The surface that this nanobody covers on its target, an ArsR family transcriptional regulator from the Terrabacteria group, is formed by two helical stretches and an adjoining loop. Leucines, a phenylalanine and a proline supply a nonpolar patch, with glutamates and an arginine alongside.

Target sequence: MTAQLELVETFAALGDPVRQLIVERLAEGDATVNELAALFPISLQAVSRHIKVLEAAGVVSRSRVAQSRPVHLEAASLIRTADWLEAHRLRLESRYERLDAVLEELKES

Starting nanobody: QLQLVESGGGLVQAGGSMRLSCAASRNISKDSNGWHRQAPGKQRELVAKILLLLIDYADSVKGRFTISRDNTKNTVYLQMNSLKVEDTAVYYCAAITFSTGAEYWGQGTQVTVSS

Predicted structure:
Amino acid sequence: MTAQLELVETFAALGDPVRQLIVERLAEGDATVNELAALFPISLQAVSRHIKVLEAAGVVSRSRVAQSRPVHLEAASLIRTADWLEAHRLRLESRYERLDAVLEELKES
Amino acid sequence: QLQLVESGGGLVQAGGSMRLSCAASRNISKDSNGWHRQAPGKQRELVAKILLLLIDYADSVKGRFTISRDNTKNTVYLQMNSLKVEDTAVYYCAAITFSTGAEYWGQGTQVTVSS
Repeated sequence: MTAQLELVETFAALGDPVRQLIVERLAEGDATVNELAALFPISLQAVSRHIKVLEAAGVVSRSRVAQSRPVHLEAASLIRTADWLEAHRLRLESRYERLDAVLEELKES
Repeated sequence: QLQLVESGGGLVQAGGSMRLSCAASRNISKDSNGWHRQAPGKQRELVAKILLLLIDYADSVKGRFTISRDNTKNTVYLQMNSLKVEDTAVYYCAAITFSTGAEYWGQGTQVTVSS
């Protein structure tokens, strides 16, 4: 999958309020599907479906630790999304810096 | 530490309404909050759960019970309408800390529905 398609898939996966809360919880540490179902007021099956969407987008992974299969938040996909947003913020900020320079020149009269 | 105290239980006739309150000793707006009940000789069961704007109910109470929260009072409510004899139970308030999964329980309040 190309980097642009991966970015689009990450934004699509994060465009759901339940999945955003799952990501927020996983930022505190790994959790099993059962632990998430105990916390969230949705069925175990619904939690599992949300995890599959996040996994398909590369936002989370599942591993095997002893007899459990914890869900793990994958920083790499989130870093790409954050870098895209930051690049756009920096472009806007540089426009403000150029405007400030023009305004300073106008004050020197 | 989190303390939960239920109130509002008592005796009510079938078809009637009752509102339970659960006062928390600290802000619980980020936590998962719920009501459970235990009838005589039965296992404790989930009645309703709320996390932020997400709400779910046990099938047996859907359309009759409403969970809500007042974050300014650190209080969770259970509005129970169209009560049935089978709703008779001790009702417990519970909270699950969002970040840790730590569980806290109240002491329970008796609800008795007479025919």

All structures and binding effects described here come from calculation rather than experiment. Residues are numbered sequentially along each chain, not by an antibody scheme. Every mutation is in the nanobody, and each mutant is made from and compared with the incumbent, the best design so far.

## Mutant 1: Lys30His

Lys30, in the first binding loop (CDR1), forms a salt bridge with target Glu24. Histidine here is predicted to be damaging, and no reliable binding pose emerges. Shorter and mostly uncharged, it probably cannot sustain the ion pair.

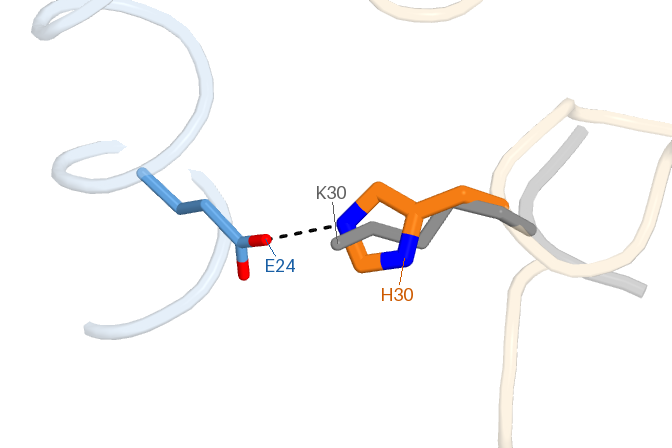
Lys30His beside target Glu24, with the old side chain gray, the new one orange and the target residue blue. In every panel, a dashed line is a polar contact in that particular model; the description keeps to bonds found in a majority of the models.

## Mutant 2: Ser99Val

Ser99 in CDR3 rests against target Glu28. The valine mutant is inferior by the score. Its placement is uncertain, but a branched, nonpolar group may be a poor neighbor for the carboxylate.

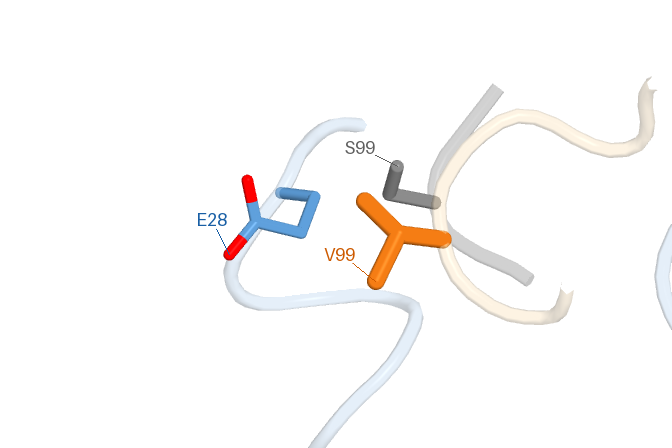
Ser99Val beside target Glu28.

## Mutant 3: Ile55Val, Asp56Thr, Ile96Val, Ser99Arg

In CDR2, Ile55 grazes target Pro41 and Asp56 lies against it, while Ile96 and Ser99 meet target Leu39 and Glu28. The calculation disfavors this set. No dependable complex results, and no single mutation can be blamed.

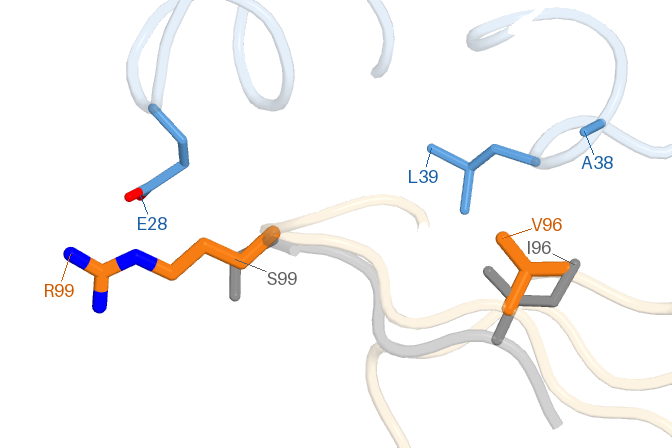
Ser99Arg and Ile96Val with target Glu28, Ala38 and Leu39.

## Mutant 4: Ser32Val

Ser32 in CDR1 touches target Leu39 and hydrogen-bonds to its backbone. The mutation is predicted to be damaging. The pose is unresolved, though valine's lack of a hydroxyl is a likely cause.

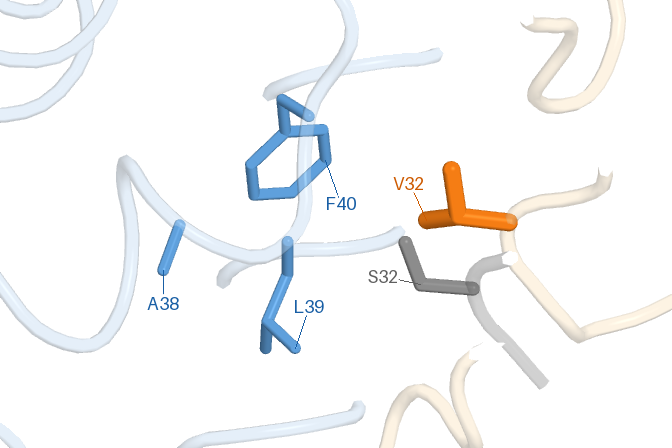
Ser32Val with target Ala38, Leu39 and Phe40.

## Mutant 5: Leu52Ile

Leu52 in CDR2 contacts target Leu21. Isoleucine is inferior by the score, so the starting design remains the incumbent. The new contacts are uncertain, but since these residues are isomers, shape presumably matters.

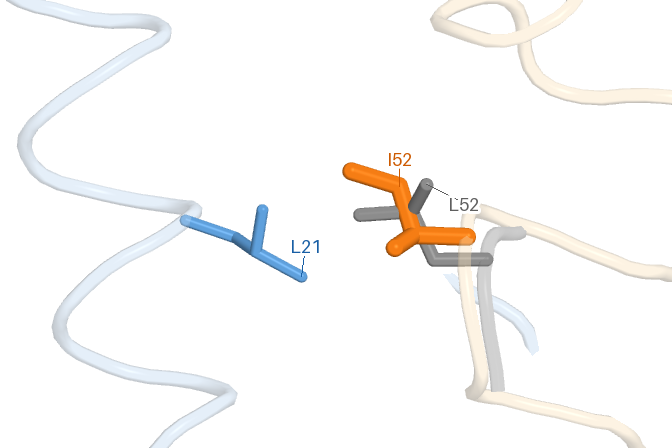
Leu52Ile beside target Leu21.

## Mutant 6: Asp56Gly

Asp56 lies against the ring of target Pro41. Removing its side chain is predicted to be highly advantageous, and this mutant becomes the incumbent.

Gly56 only brushes the proline. Nanobody Lys49 gains contact with target Phe40, and nanobody Leu51 trades target Pro41 for Leu21 and Leu39. Losing a charge beside a nonpolar surface, or gaining backbone freedom, may let CDR2 settle more closely.

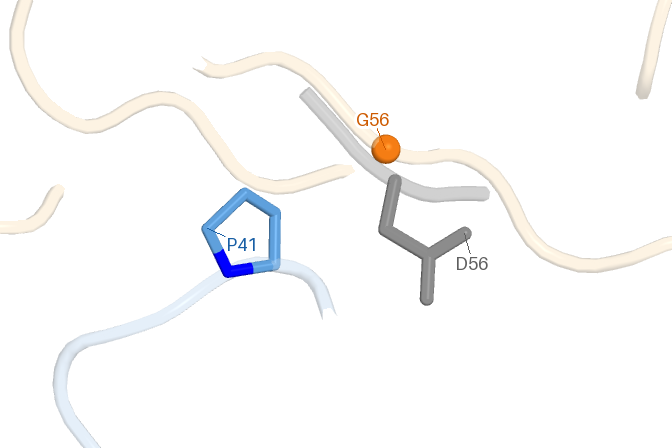
Asp56Gly beside target Pro41.

## Mutant 7: Ser32Val, Ile55Thr, Ser99Arg, Thr100Ser

Ser32 bonds to target Leu39, Ile55 skims target Pro41, Ser99 meets target Glu28, and Thr100 has no lasting partner. The combination is strongly disfavored by the calculation and yields no credible pose. Ser32Val, already unfavorable alone, may contribute.

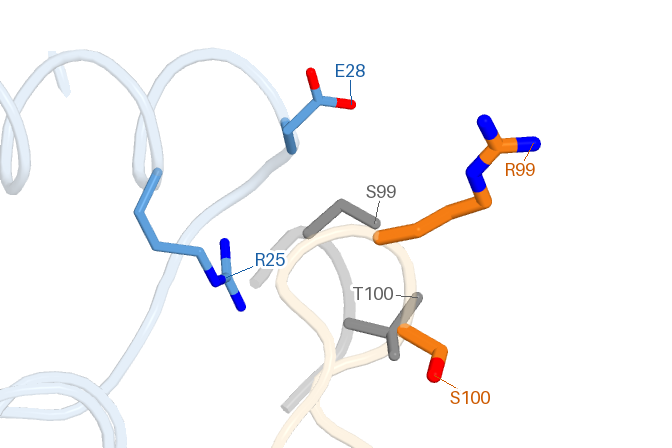
Ser99Arg and Thr100Ser laid onto the incumbent's pose, with target Arg25 and Glu28.

## Mutant 8: Ile96Tyr

Ile96 in CDR3 sits against target Ala38 and Leu39. Tyrosine is predicted to be severely damaging. No convincing complex forms, perhaps because the ring is too large for the space.

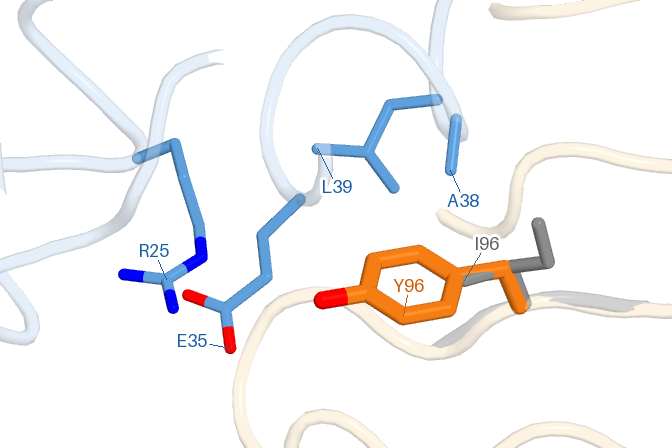
Ile96Tyr laid onto the incumbent's pose, with target Arg25, Glu35, Ala38 and Leu39.

## Mutant 9: Thr100Gln

Thr100 in CDR3 makes no persistent target contact. Glutamine is predicted to be tolerated, with essentially no change, and is not carried forward. It also finds no partner, which probably explains the indifference, although nanobody Phe98 loses contact with target Leu21.

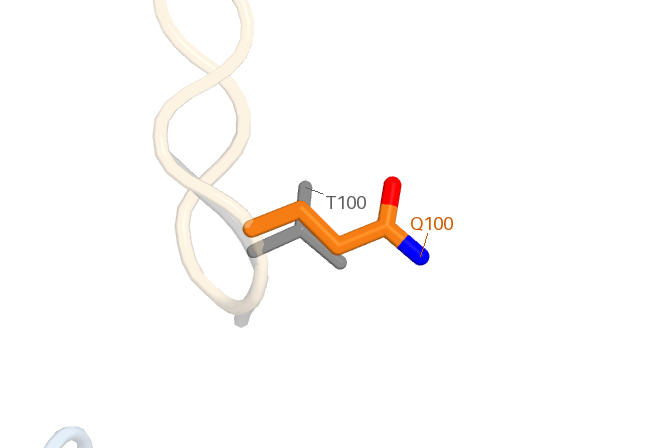
Thr100Gln, with no target residue near enough to draw.

## Mutant 10: Leu51Val, Gly56Val, Phe98Trp, Thr100Tyr

Leu51 touches target Leu21, Leu39 and Phe40, while Phe98 in CDR3 spans target Leu21, Glu24, Arg25 and Leu39. Gly56 and Thr100 make little or no contact. By the score, the mutant is far inferior. It cannot be placed reliably, and resizing two well-packed side chains may be responsible.

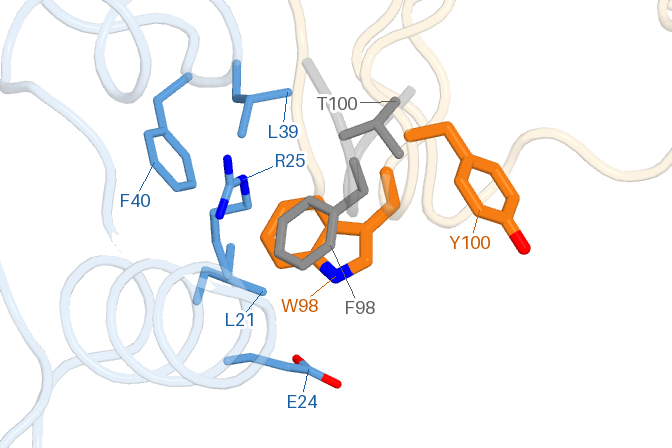
Phe98Trp and Thr100Tyr with target Leu21, Glu24, Arg25, Leu39 and Phe40.

## Mutant 11: Ser32Phe, Gly56Trp, Phe98Ser, Ser99Tyr

Aromatic rings replace three small residues beside target Leu39, Pro41 and Glu28, while Phe98 gives up the ring that spans both helices. The calculation heavily disfavors the result. With no trustworthy pose, crowding and lost nonpolar contact are both plausible causes.

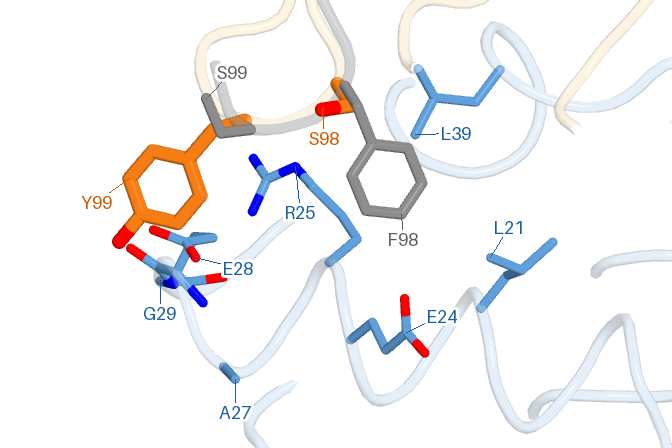
Phe98Ser and Ser99Tyr laid onto the incumbent's pose, with target residues including Leu21, Arg25, Glu28 and Leu39.

## Mutant 12: Ser32Ala, Leu51Val, Leu52Gln, Thr100Ser

Ser32 bonds to target Leu39, both leucines touch target Leu21, and Thr100 is free. This mutant is inferior by the score.

Ala32 keeps its contact but loses the hydrogen bond, Val51 no longer reaches target Leu39, and Gln52 sets a polar group against target Leu21. These costs apparently outweigh gains elsewhere, including a salt bridge from nanobody Lys30 to target Glu28.

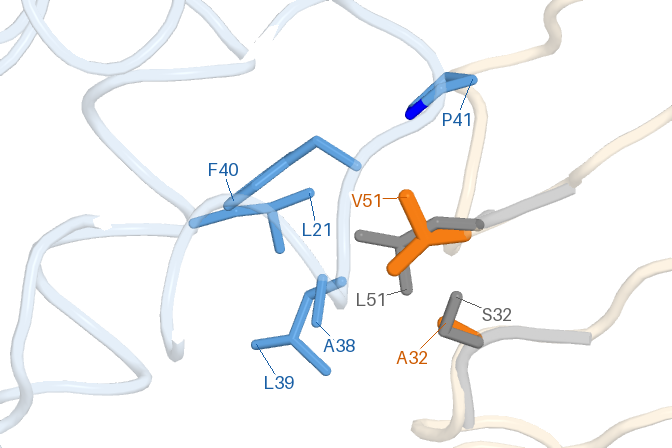
Leu51Val and Ser32Ala with target Leu21 and Ala38 through Pro41.

## Mutant 13: Leu54Val, Gly56Tyr, Ile96Gln, Ser99Gly

Leu54 in CDR2 covers target Val18, Phe40 and Pro41, with Gly56 nearby. Ile96 meets target Ala38 and Leu39, and Ser99 target Glu28. Together the mutations are predicted to be very damaging. The binding geometry is undetermined, but poorer nonpolar packing could contribute.

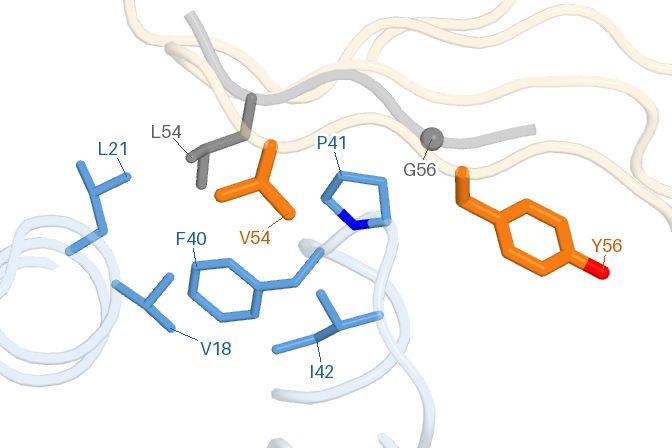
Leu54Val and Gly56Tyr with target Val18, Leu21, Phe40, Pro41 and Ile42.

## Mutant 14: Leu51Met, Ile55Met, Ser99Lys, Thr100Tyr

Leu51 lies on the nonpolar patch, Ile55 at its margin and Ser99 against target Glu28, while Thr100 is unengaged. The set is strongly disfavored by the calculation. Lysine might in principle pair with the glutamate, but there is no reliable pose to show this or to explain the loss.

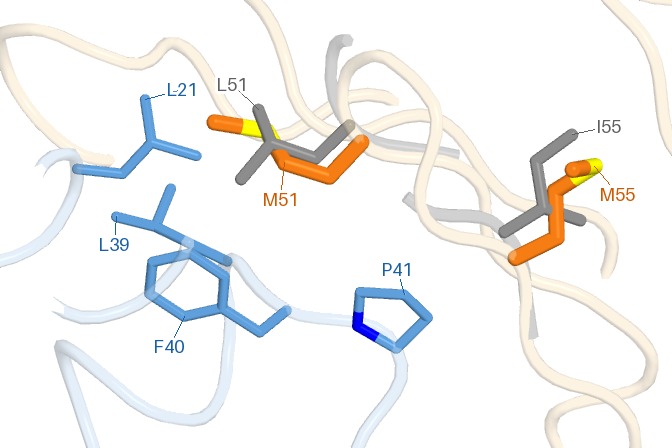
Leu51Met and Ile55Met with target Leu21, Leu39, Phe40 and Pro41.

## Mutant 15: Asn33Val, Leu53Gly, Ile96Thr, Thr97Ile

Asn33 and Leu53 lack stable target contacts, Ile96 touches target Ala38 and Leu39, and Thr97 grazes the latter. The mutant is predicted to be damaging. Thr96 retains only target Leu39, and nanobody Lys49 stops packing against target Phe40, so thinner coverage of the patch is a possible cause.

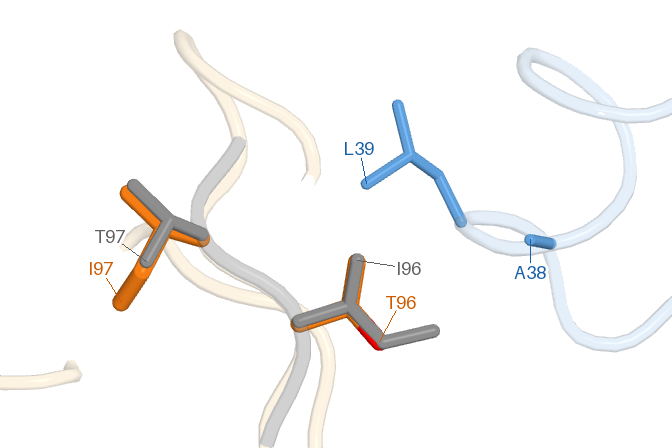
Ile96Thr and Thr97Ile with target Ala38 and Leu39.

## Mutant 16: Ser32Thr, Asn33Val, Thr97Ile, Gly101Asn

Ser32 bonds to the backbone of target Leu39, Thr97 brushes that residue, and Asn33 and Gly101 have no steady partners. Superior by the score, this mutant becomes the incumbent.

Thr32 preserves the hydrogen bond, while Val33 and Ile97 add no contacts. Asn101 in CDR3 now hydrogen-bonds to target Arg25 and to the backbone of target Glu35, against which it also rests. These bonds may outweigh the packing lost by nanobody Lys49 on target Phe40 and by nanobody Leu51 on target Leu39, but no mutant isolates their effect.

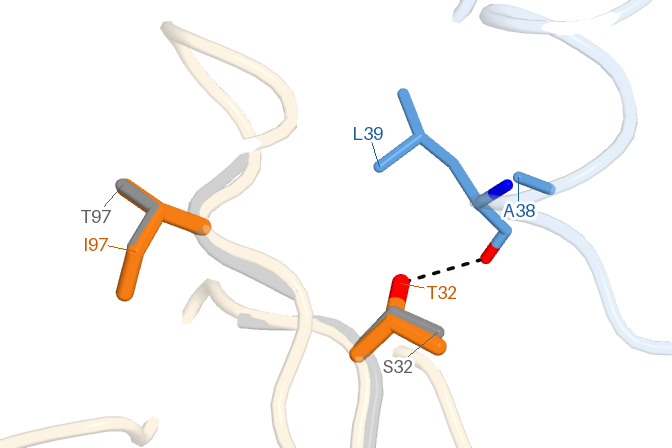
Ser32Thr and Thr97Ile with target Ala38 and Leu39.

## Mutant 17: Ile97Pro

Ile97 makes only glancing contact with target Leu39. Proline is predicted to be severely damaging and leaves no dependable pose. Its constrained backbone and missing amide hydrogen may distort CDR3, displacing the neighboring Ile96 and Phe98.

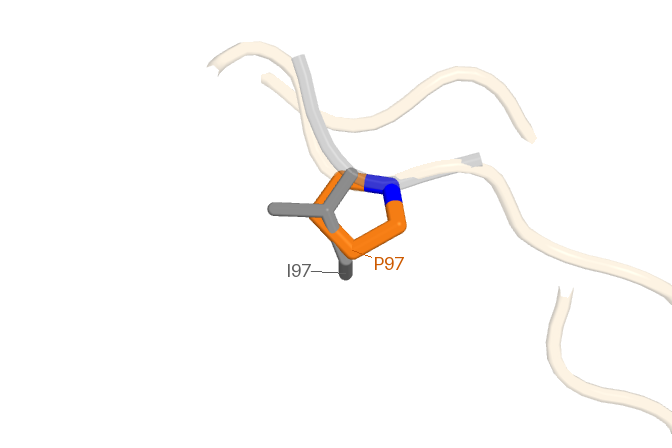
Ile97Pro, with no target residue near enough to draw.

## Mutant 18: Ser99Asp

Ser99 still adjoins target Glu28. The calculation strongly disfavors aspartate, and the incumbent stands. The pose is uncertain, but repulsion between the two carboxylates is a reasonable inference.

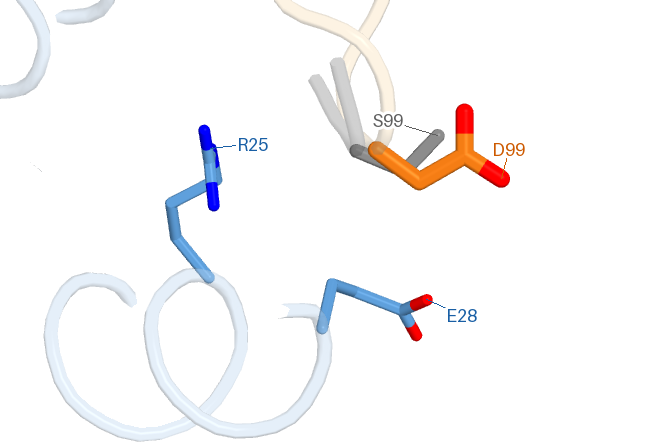
Ser99Asp laid onto the incumbent's pose, with target Arg25 and Glu28.

## What the target wants from a binder

Mutant 16 is the best design overall and far superior to the start by the score. It carries Ser32Thr, Asn33Val, Asp56Gly, Thr97Ile and Gly101Asn, and its interface is predicted with moderate confidence.

Final nanobody: QLQLVESGGGLVQAGGSMRLSCAASRNISKDTVGWHRQAPGKQRELVAKILLLLIGYADSVKGRFTISRDNTKNTVYLQMNSLKVEDTAVYYCAAIIFSTNAEYWGQGTQVTVSS

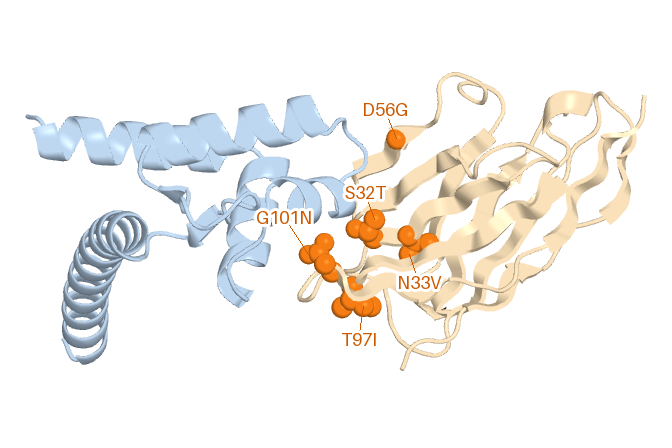
The final complex, with the target pale blue, the nanobody pale orange and side chains that differ from the start as orange spheres.

The predictions favor closely fitted nonpolar side chains over target Leu21 and Ala38 through Pro41. The nanobody supplies leucines at 51, 52 and 54, isoleucine at 96 and phenylalanine at 98, although only positions 52 and 96 are tested singly. Glycine in place of aspartate at 56 is the one gain traceable to a single mutation.

Around this core, the favored design makes hydrogen bonds, many to the target's backbone. A small hydroxyl residue at 32 engages target Leu39, Lys49 engages target Ala38 and Phe40, and Asn101 engages target Arg25 and Glu35. Lysine is preferred to histidine at 30, although its salt bridge is absent from the final model. Serine is preferred at 99, while position 100 accepts glutamine.

The calculations argue against valine at 32, isoleucine at 52, tyrosine at 96, proline at 97, and valine or aspartate at 99. Enlarging Gly56 also looks unfavorable, though beyond aspartate the evidence comes only from combined mutations.